Designing a nanobody against a charged helical face of 4a-hydroxytetrahydrobiopterin dehydratase

The chemical problem at this site is that most of it is polar. On this face of 4a-hydroxytetrahydrobiopterin dehydratase from Jeotgalibacillus, the helices carry many acidic and basic side chains, with only a few rings among them. A binder has to compete with water for these groups. Every structure and binding effect described here is inferred by computation rather than observed.

The target sequence is: MMKLSNEQIEERLSTLINWEINEKGEIEKEFIFDSYLSGIDFSGKVGNEAENKAHHPEITIQFKKVIIRSKTHDSDGLTEKDFSLAHAVERLYDY

The starting nanobody, a 119-residue VHH, is: QVQLAETGGGLVQPGGARTLSCAASESVSSFFIVGWYRQAPGKPRELVAEIIGADFAVYGDSLKGRFTISRDNAANTVNLQMNNLAPEDTALYYCNAEMRVGLSIFEYWGQGTQVTVSS

Numbering is sequential along each chain and follows no antibody scheme. At the start, binder Phe32, Ile33 and Ile52 surround target His87, while binder Glu50 pairs with target Lys53, and binder Glu98 and Glu107 with target Arg91. Each step edits the incumbent, meaning the best design so far, and only an improvement replaces it.

The first step is Ile33Leu + Tyr59Thr: predicted binding deteriorates versus the incumbent. In CDR1, Ile33 rests against target His87, a contact the leucine does not maintain here. In CDR2, threonine loses the glancing touch of Tyr59 on target Lys81. Either loss could matter, and neither edit is kept.

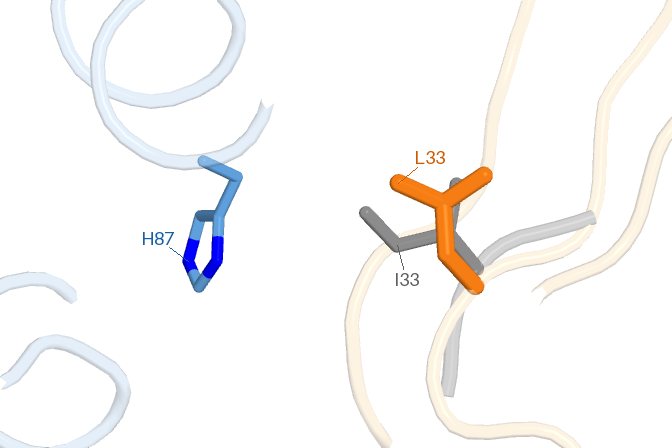
Ile33Leu beside target His87, with the old side chain gray, the new one orange and target residues blue. Here and below, any dashes link polar atoms that lie close in one sampled model; only those that persist from model to model count as bonds in the text.

On this prediction, Gly53Pro would make binding stronger. The CDR2 glycine has no lasting contact, whereas proline lays its ring against target Thr15 and His87 and may also stiffen the loop. Binder Ile52 gains target Phe83 and binder Val58 gains target Lys81, although binder Phe32 and Arg100 let go of target Thr15. Pro53 is carried forward.

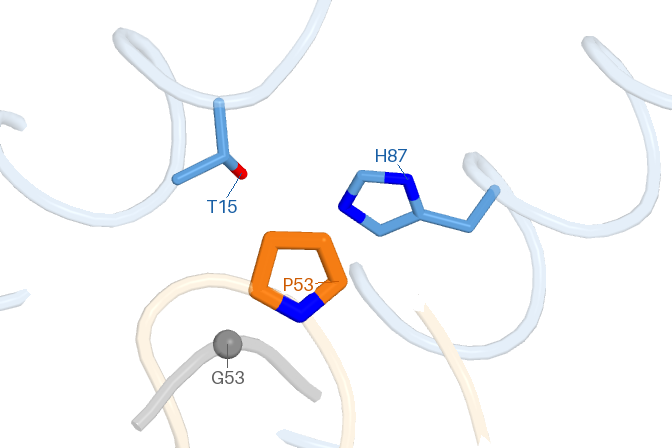
Gly53Pro with target Thr15 and His87.

Computed affinity following Ile33Leu + Ile52Asn turns out much lower. The two isoleucines cover target His87, Phe83 and Ser84, and the variant cannot be placed reliably on the target. A polar amide beside a phenyl ring is a plausible cause, but this step does not separate the edits.

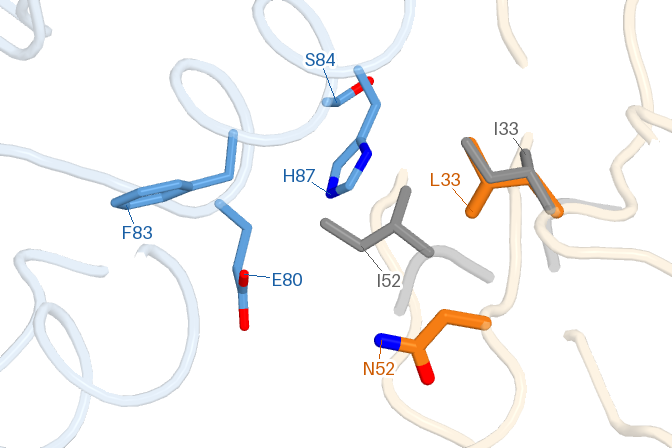
Ile33Leu + Ile52Asn laid onto the earlier pose, near target Glu80, Phe83, Ser84 and His87.

With Ile52Thr, predicted binding falls far below the incumbent's. Threonine keeps the branched shape of this CDR2 isoleucine but is shorter and carries a hydroxyl. No dependable binding mode emerges, which suggests that target Phe83 and Ser84 need more hydrocarbon against them than threonine supplies.

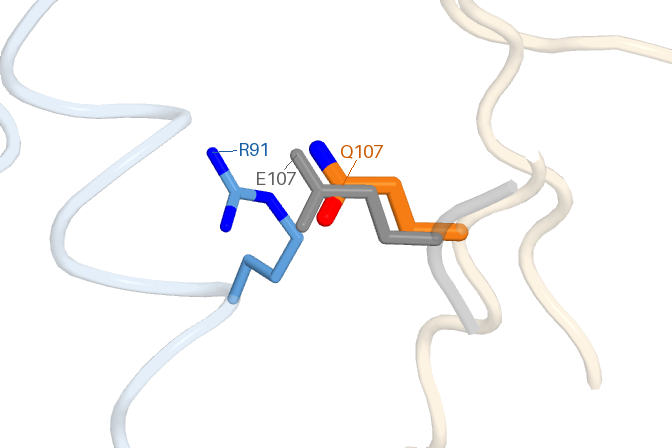
Ile52Thr with target Glu80, Phe83, Ser84, His87 and Arg91.

Ile52Leu is expected to strengthen binding. Leucine meets the same target residues as isoleucine, Phe83 and Ser84, so the contacts alone do not explain the gain. Moving the branch one carbon outward may let the same hydrophobic volume fit more comfortably. Leu52 joins Pro53 in the incumbent.

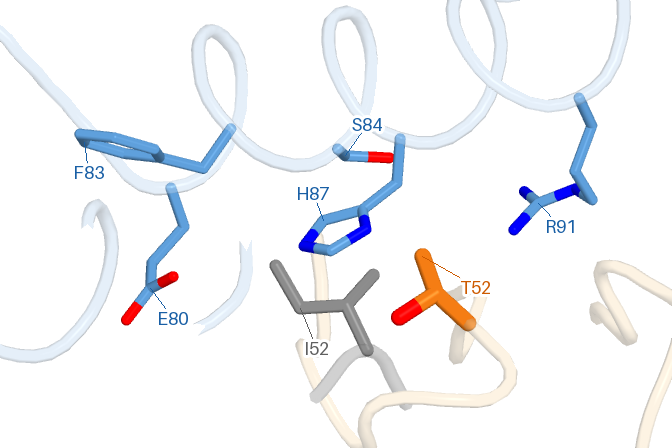

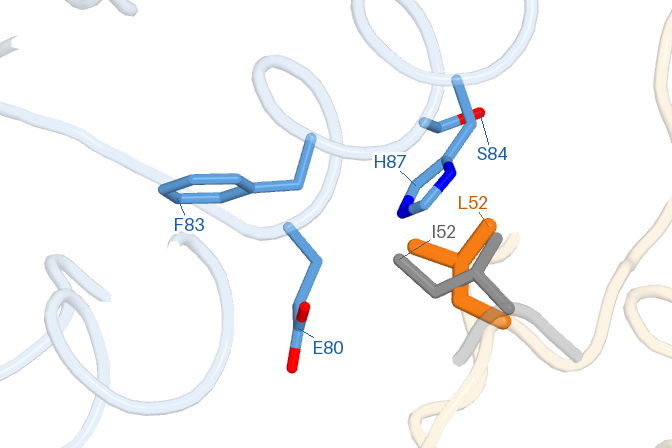

Ile52Leu with target Glu80, Phe83, Ser84 and His87.

Modelled affinity after Glu50Asn + Phe56Ser, both in CDR2, is much lower. Glu50 forms a salt bridge with target Lys53 and a hydrogen bond to target Ser84, while the neutral asparagine bonds to the backbone of target Asn52 instead. Serine gives up the packing of Phe56 on target Glu11, Arg12 and Glu80. The nanobody also sits differently, perhaps because two anchors go at once.

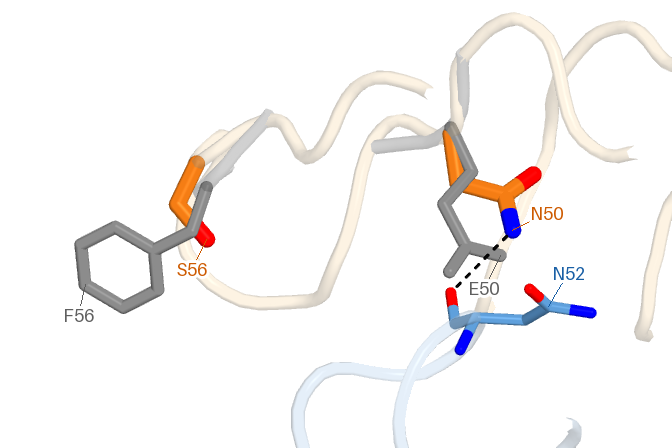
Glu50Asn + Phe56Ser near target Asn52, with the old binder laid onto the new pose.

Next is Met99Arg: predicted binding holds about steady versus the incumbent. Neither side chain at this CDR3 position engages the target consistently, so the added charge apparently finds no partner. Met99 stays.

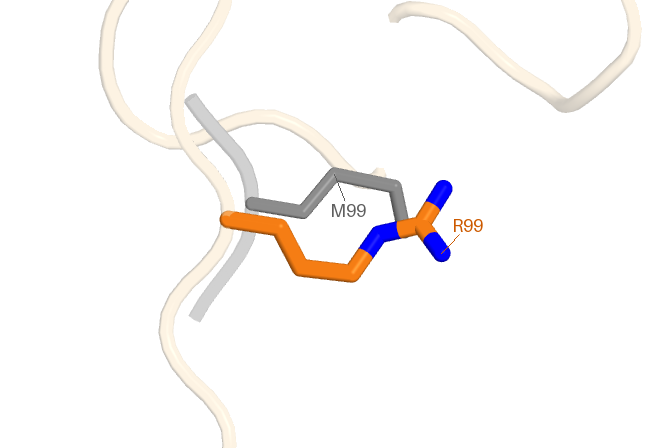
Met99Arg, with no target residue near enough to draw.

By this calculation, Glu50Asp + Val58Tyr would make binding far weaker. Aspartate shortens the acid that reaches target Lys53 and Ser84, and tyrosine puts a large ring where the compact CDR2 valine lies against target Glu80 and Ser84. The modelled complex is too uncertain to say whether lost reach or crowding matters more.

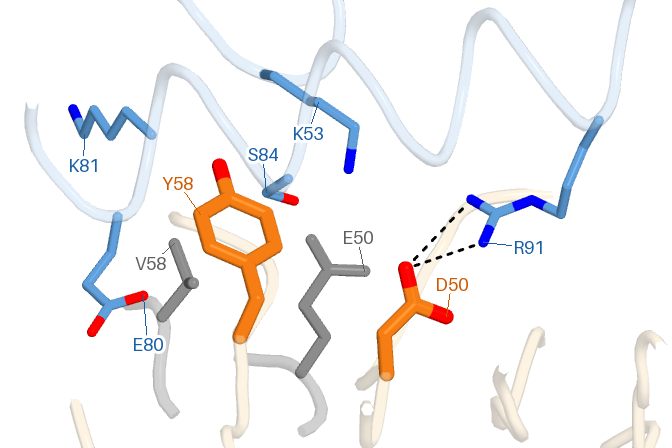
Glu50Asp + Val58Tyr with target Lys53, Glu80, Lys81, Ser84 and Arg91.

Predicted affinity following Ile33Leu alone turns out lower. This time leucine still touches target His87, as isoleucine does, so no missing contact accounts for the drop. Isoleucine's branch near the backbone may suit the local conformation better, and it stays.

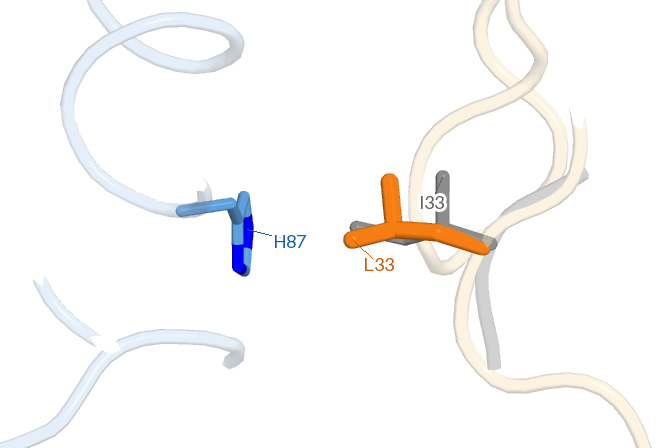
Ile33Leu next to target His87.

With Glu50Asp alone, computed binding deteriorates sharply. Aspartate keeps the salt bridge to target Lys53 but loses the hydrogen bond to target Ser84. Charge therefore seems insufficient here, and glutamate's extra methylene probably lets one carboxylate serve both partners.

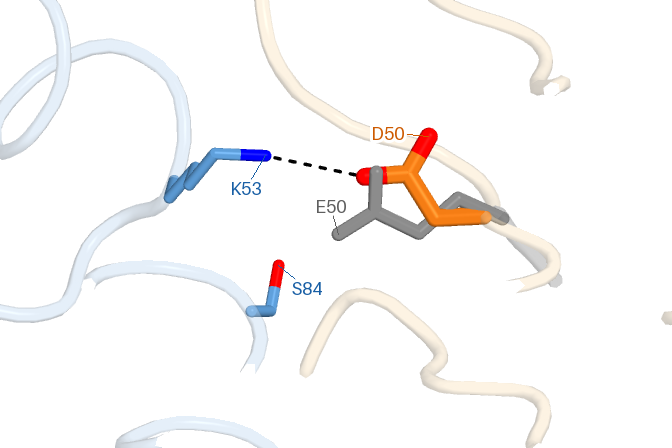
Glu50Asp with target Lys53 and Ser84.

As modelled, Leu52Asn would weaken binding greatly. Leucine's packing against target Phe83 and Ser84 gives way to a complex with no trustworthy arrangement. Asparagine has roughly leucine's outline, so the likely trouble is polarity, since an amide is costly to remove from water without new hydrogen bonds.

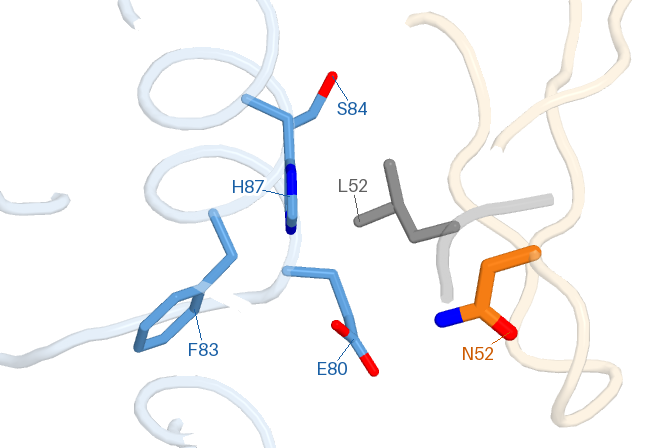
Leu52Asn laid onto the earlier pose, near target Glu80, Phe83, Ser84 and His87.

Expected affinity after Leu52Phe is much lower. The ring contacts target Ser84 and His87 but no longer target Phe83. Its neighbours suffer too, as binder Pro53 leaves target Thr15 and His87 and binder Phe56 leaves target Glu11. Phenylalanine is hydrophobic, but it appears too bulky to let CDR2 settle.

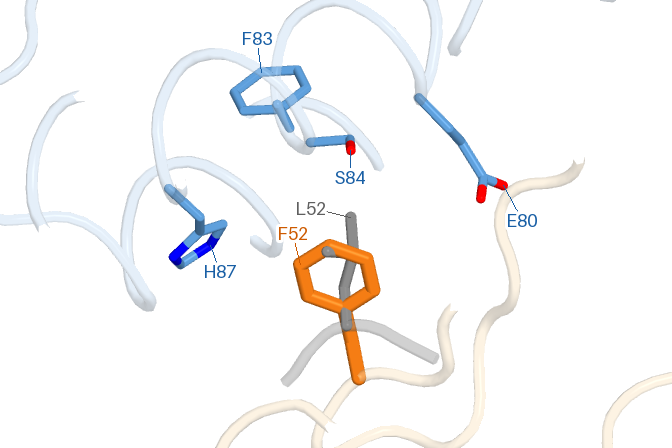
Leu52Phe among target Glu80, Phe83, Ser84 and His87.

For Phe56Leu, predicted binding deteriorates versus the incumbent. Phenylalanine spans target Glu11, Arg12 and Glu80, while leucine reaches only Arg12. Long charged side chains have hydrocarbon stems, and a broad, flat ring probably covers several of them better than a smaller branched group can.

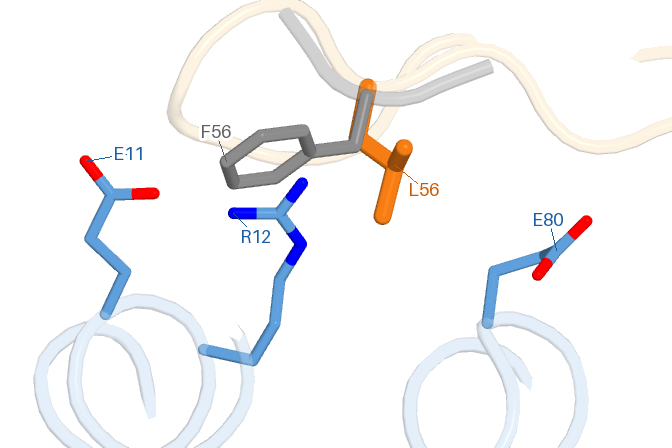
Phe56Leu with target Glu11, Arg12 and Glu80.

On this prediction, Leu52His + Ala57His would make binding much weaker. Like phenylalanine, His52 trades target Phe83 for His87, while binder Pro53 loses target His87 and binder Ala54 takes over target Glu11 from Phe56. Binder position 57 only grazes target Glu80 before and after. That points toward position 52, without isolating it.

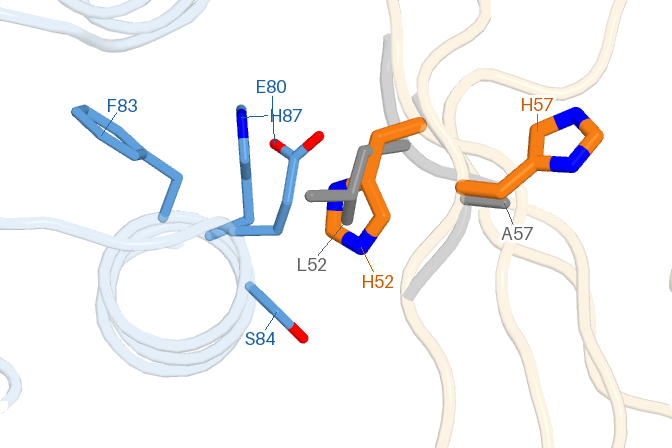
Leu52His + Ala57His with target Glu80, Phe83, Ser84 and His87.

Computed affinity following Phe32Ile + Val58Phe comes out far lower, with no convincing docked structure. The CDR1 edit removes an aromatic partner of target His87, and the CDR2 edit adds bulk where valine meets target Glu80 and Ser84. Both rings tried at binder position 58 accompany large losses, but each comes with another edit.

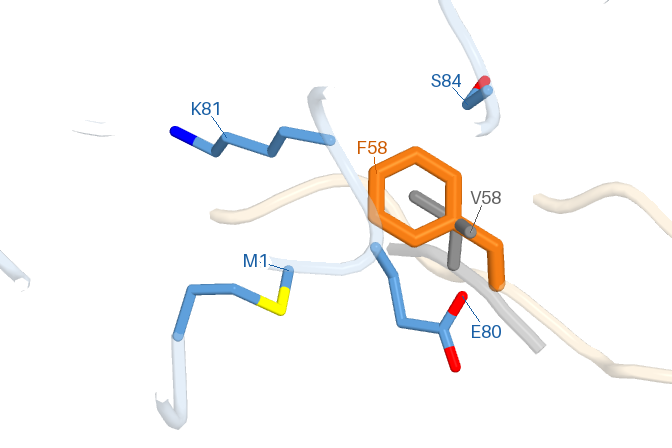
Val58Phe with target Met1, Glu80, Lys81 and Ser84.

With Leu52Ala, modelled binding drops steeply. A methyl group evidently cannot reach target Phe83 and Ser84, and it finds no other stable partner. Binder Val58 also loses target Glu80, and a new contact between binder Ala54 and target Glu11 does not compensate.

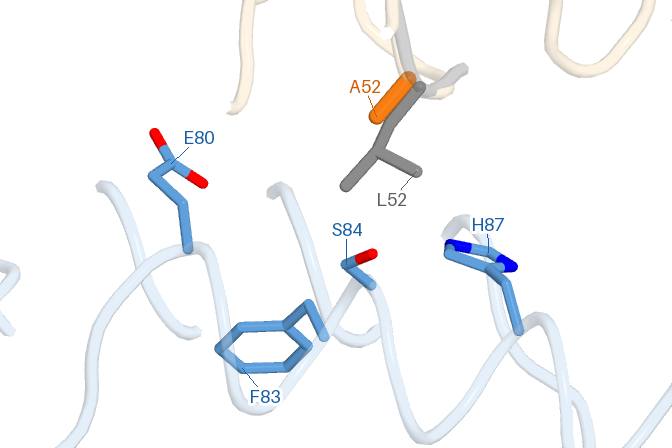
Leu52Ala near target Glu80, Phe83, Ser84 and His87.

Glu107Lys is predicted to make binding weaker. The CDR3 glutamate forms a salt bridge with target Arg91. Lysine still lies along that arginine but brings two positive charges together, so attraction presumably becomes repulsion. The incumbent is unchanged.

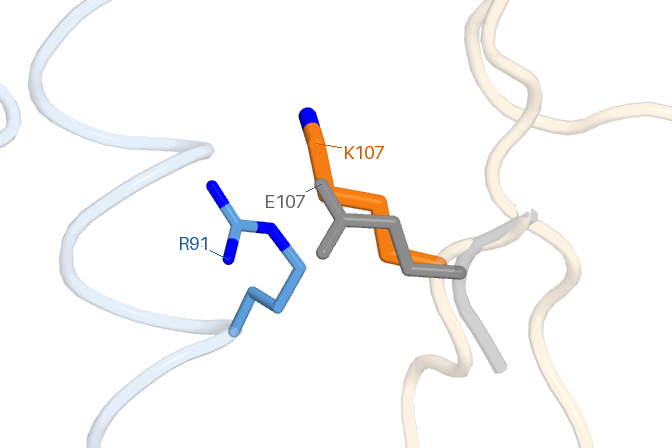
Glu107Lys beside target Arg91.

Predicted affinity following Ser104Lys + Glu107Gln turns out higher. In CDR3, Ser104 has no regular partner, whereas lysine reaches target Asp94 and forms a salt bridge. Gln107 keeps the packing on target Arg91 and replaces the ionic pair with a hydrogen bond. The new bridge is a tempting explanation, but Ser104Lys is never tried alone, so the gain belongs to the pair. Both edits are kept.

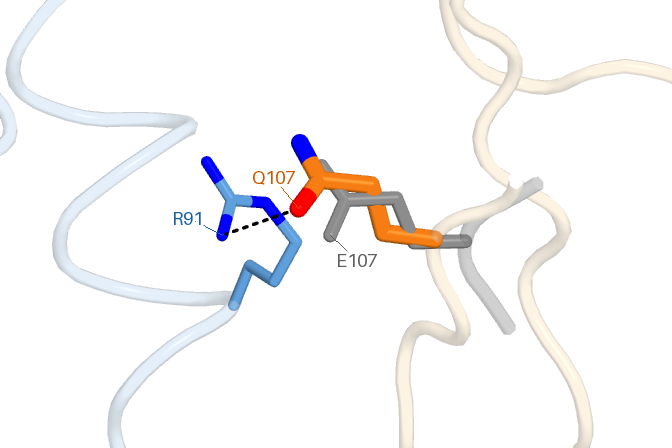
Glu107Gln beside target Arg91.

The best design overall carries Ile52Leu + Gly53Pro + Ser104Lys + Glu107Gln. It is predicted to bind far better than the start, and its interface is modelled with confidence.

Its sequence is: QVQLAETGGGLVQPGGARTLSCAASESVSSFFIVGWYRQAPGKPRELVAEILPADFAVYGDSLKGRFTISRDNAANTVNLQMNNLAPEDTALYYCNAEMRVGLKIFQYWGQGTQVTVSS

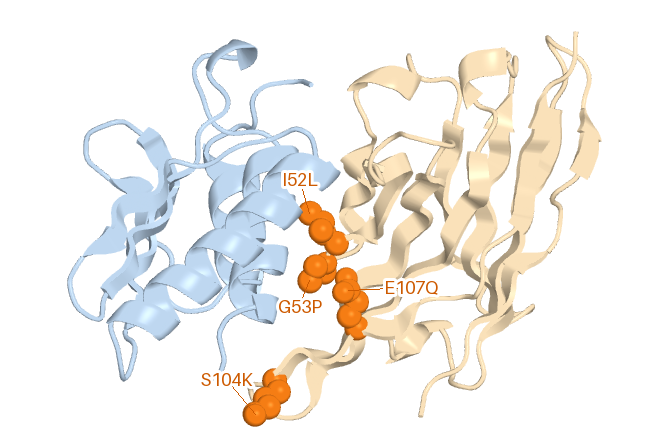
The whole final complex, with the target pale blue, the binder pale orange and the changed side chains as orange spheres.

The predictions favor a binder that fits closely around target Phe83, Ser84 and His87. Binder position 52 wants a medium-sized aliphatic side chain, leucine ahead of isoleucine, while the smaller, polar and aromatic replacements all fare much worse. Around it, the favored binder residues are proline over glycine at 53, isoleucine over leucine at 33 and a broad ring at 56. Phe32 and Val58 are sensible to retain, though the evidence for them comes only from paired edits.

Around that core, the predictions favor polar groups of matching charge and length. Binder position 50 needs glutamate to reach both target Lys53 and Ser84. Lysine at binder position 104, facing target Asp94, does well together with glutamine at 107. Target Arg91 accepts either an acid or an amide at that position, but a positive charge there is best avoided.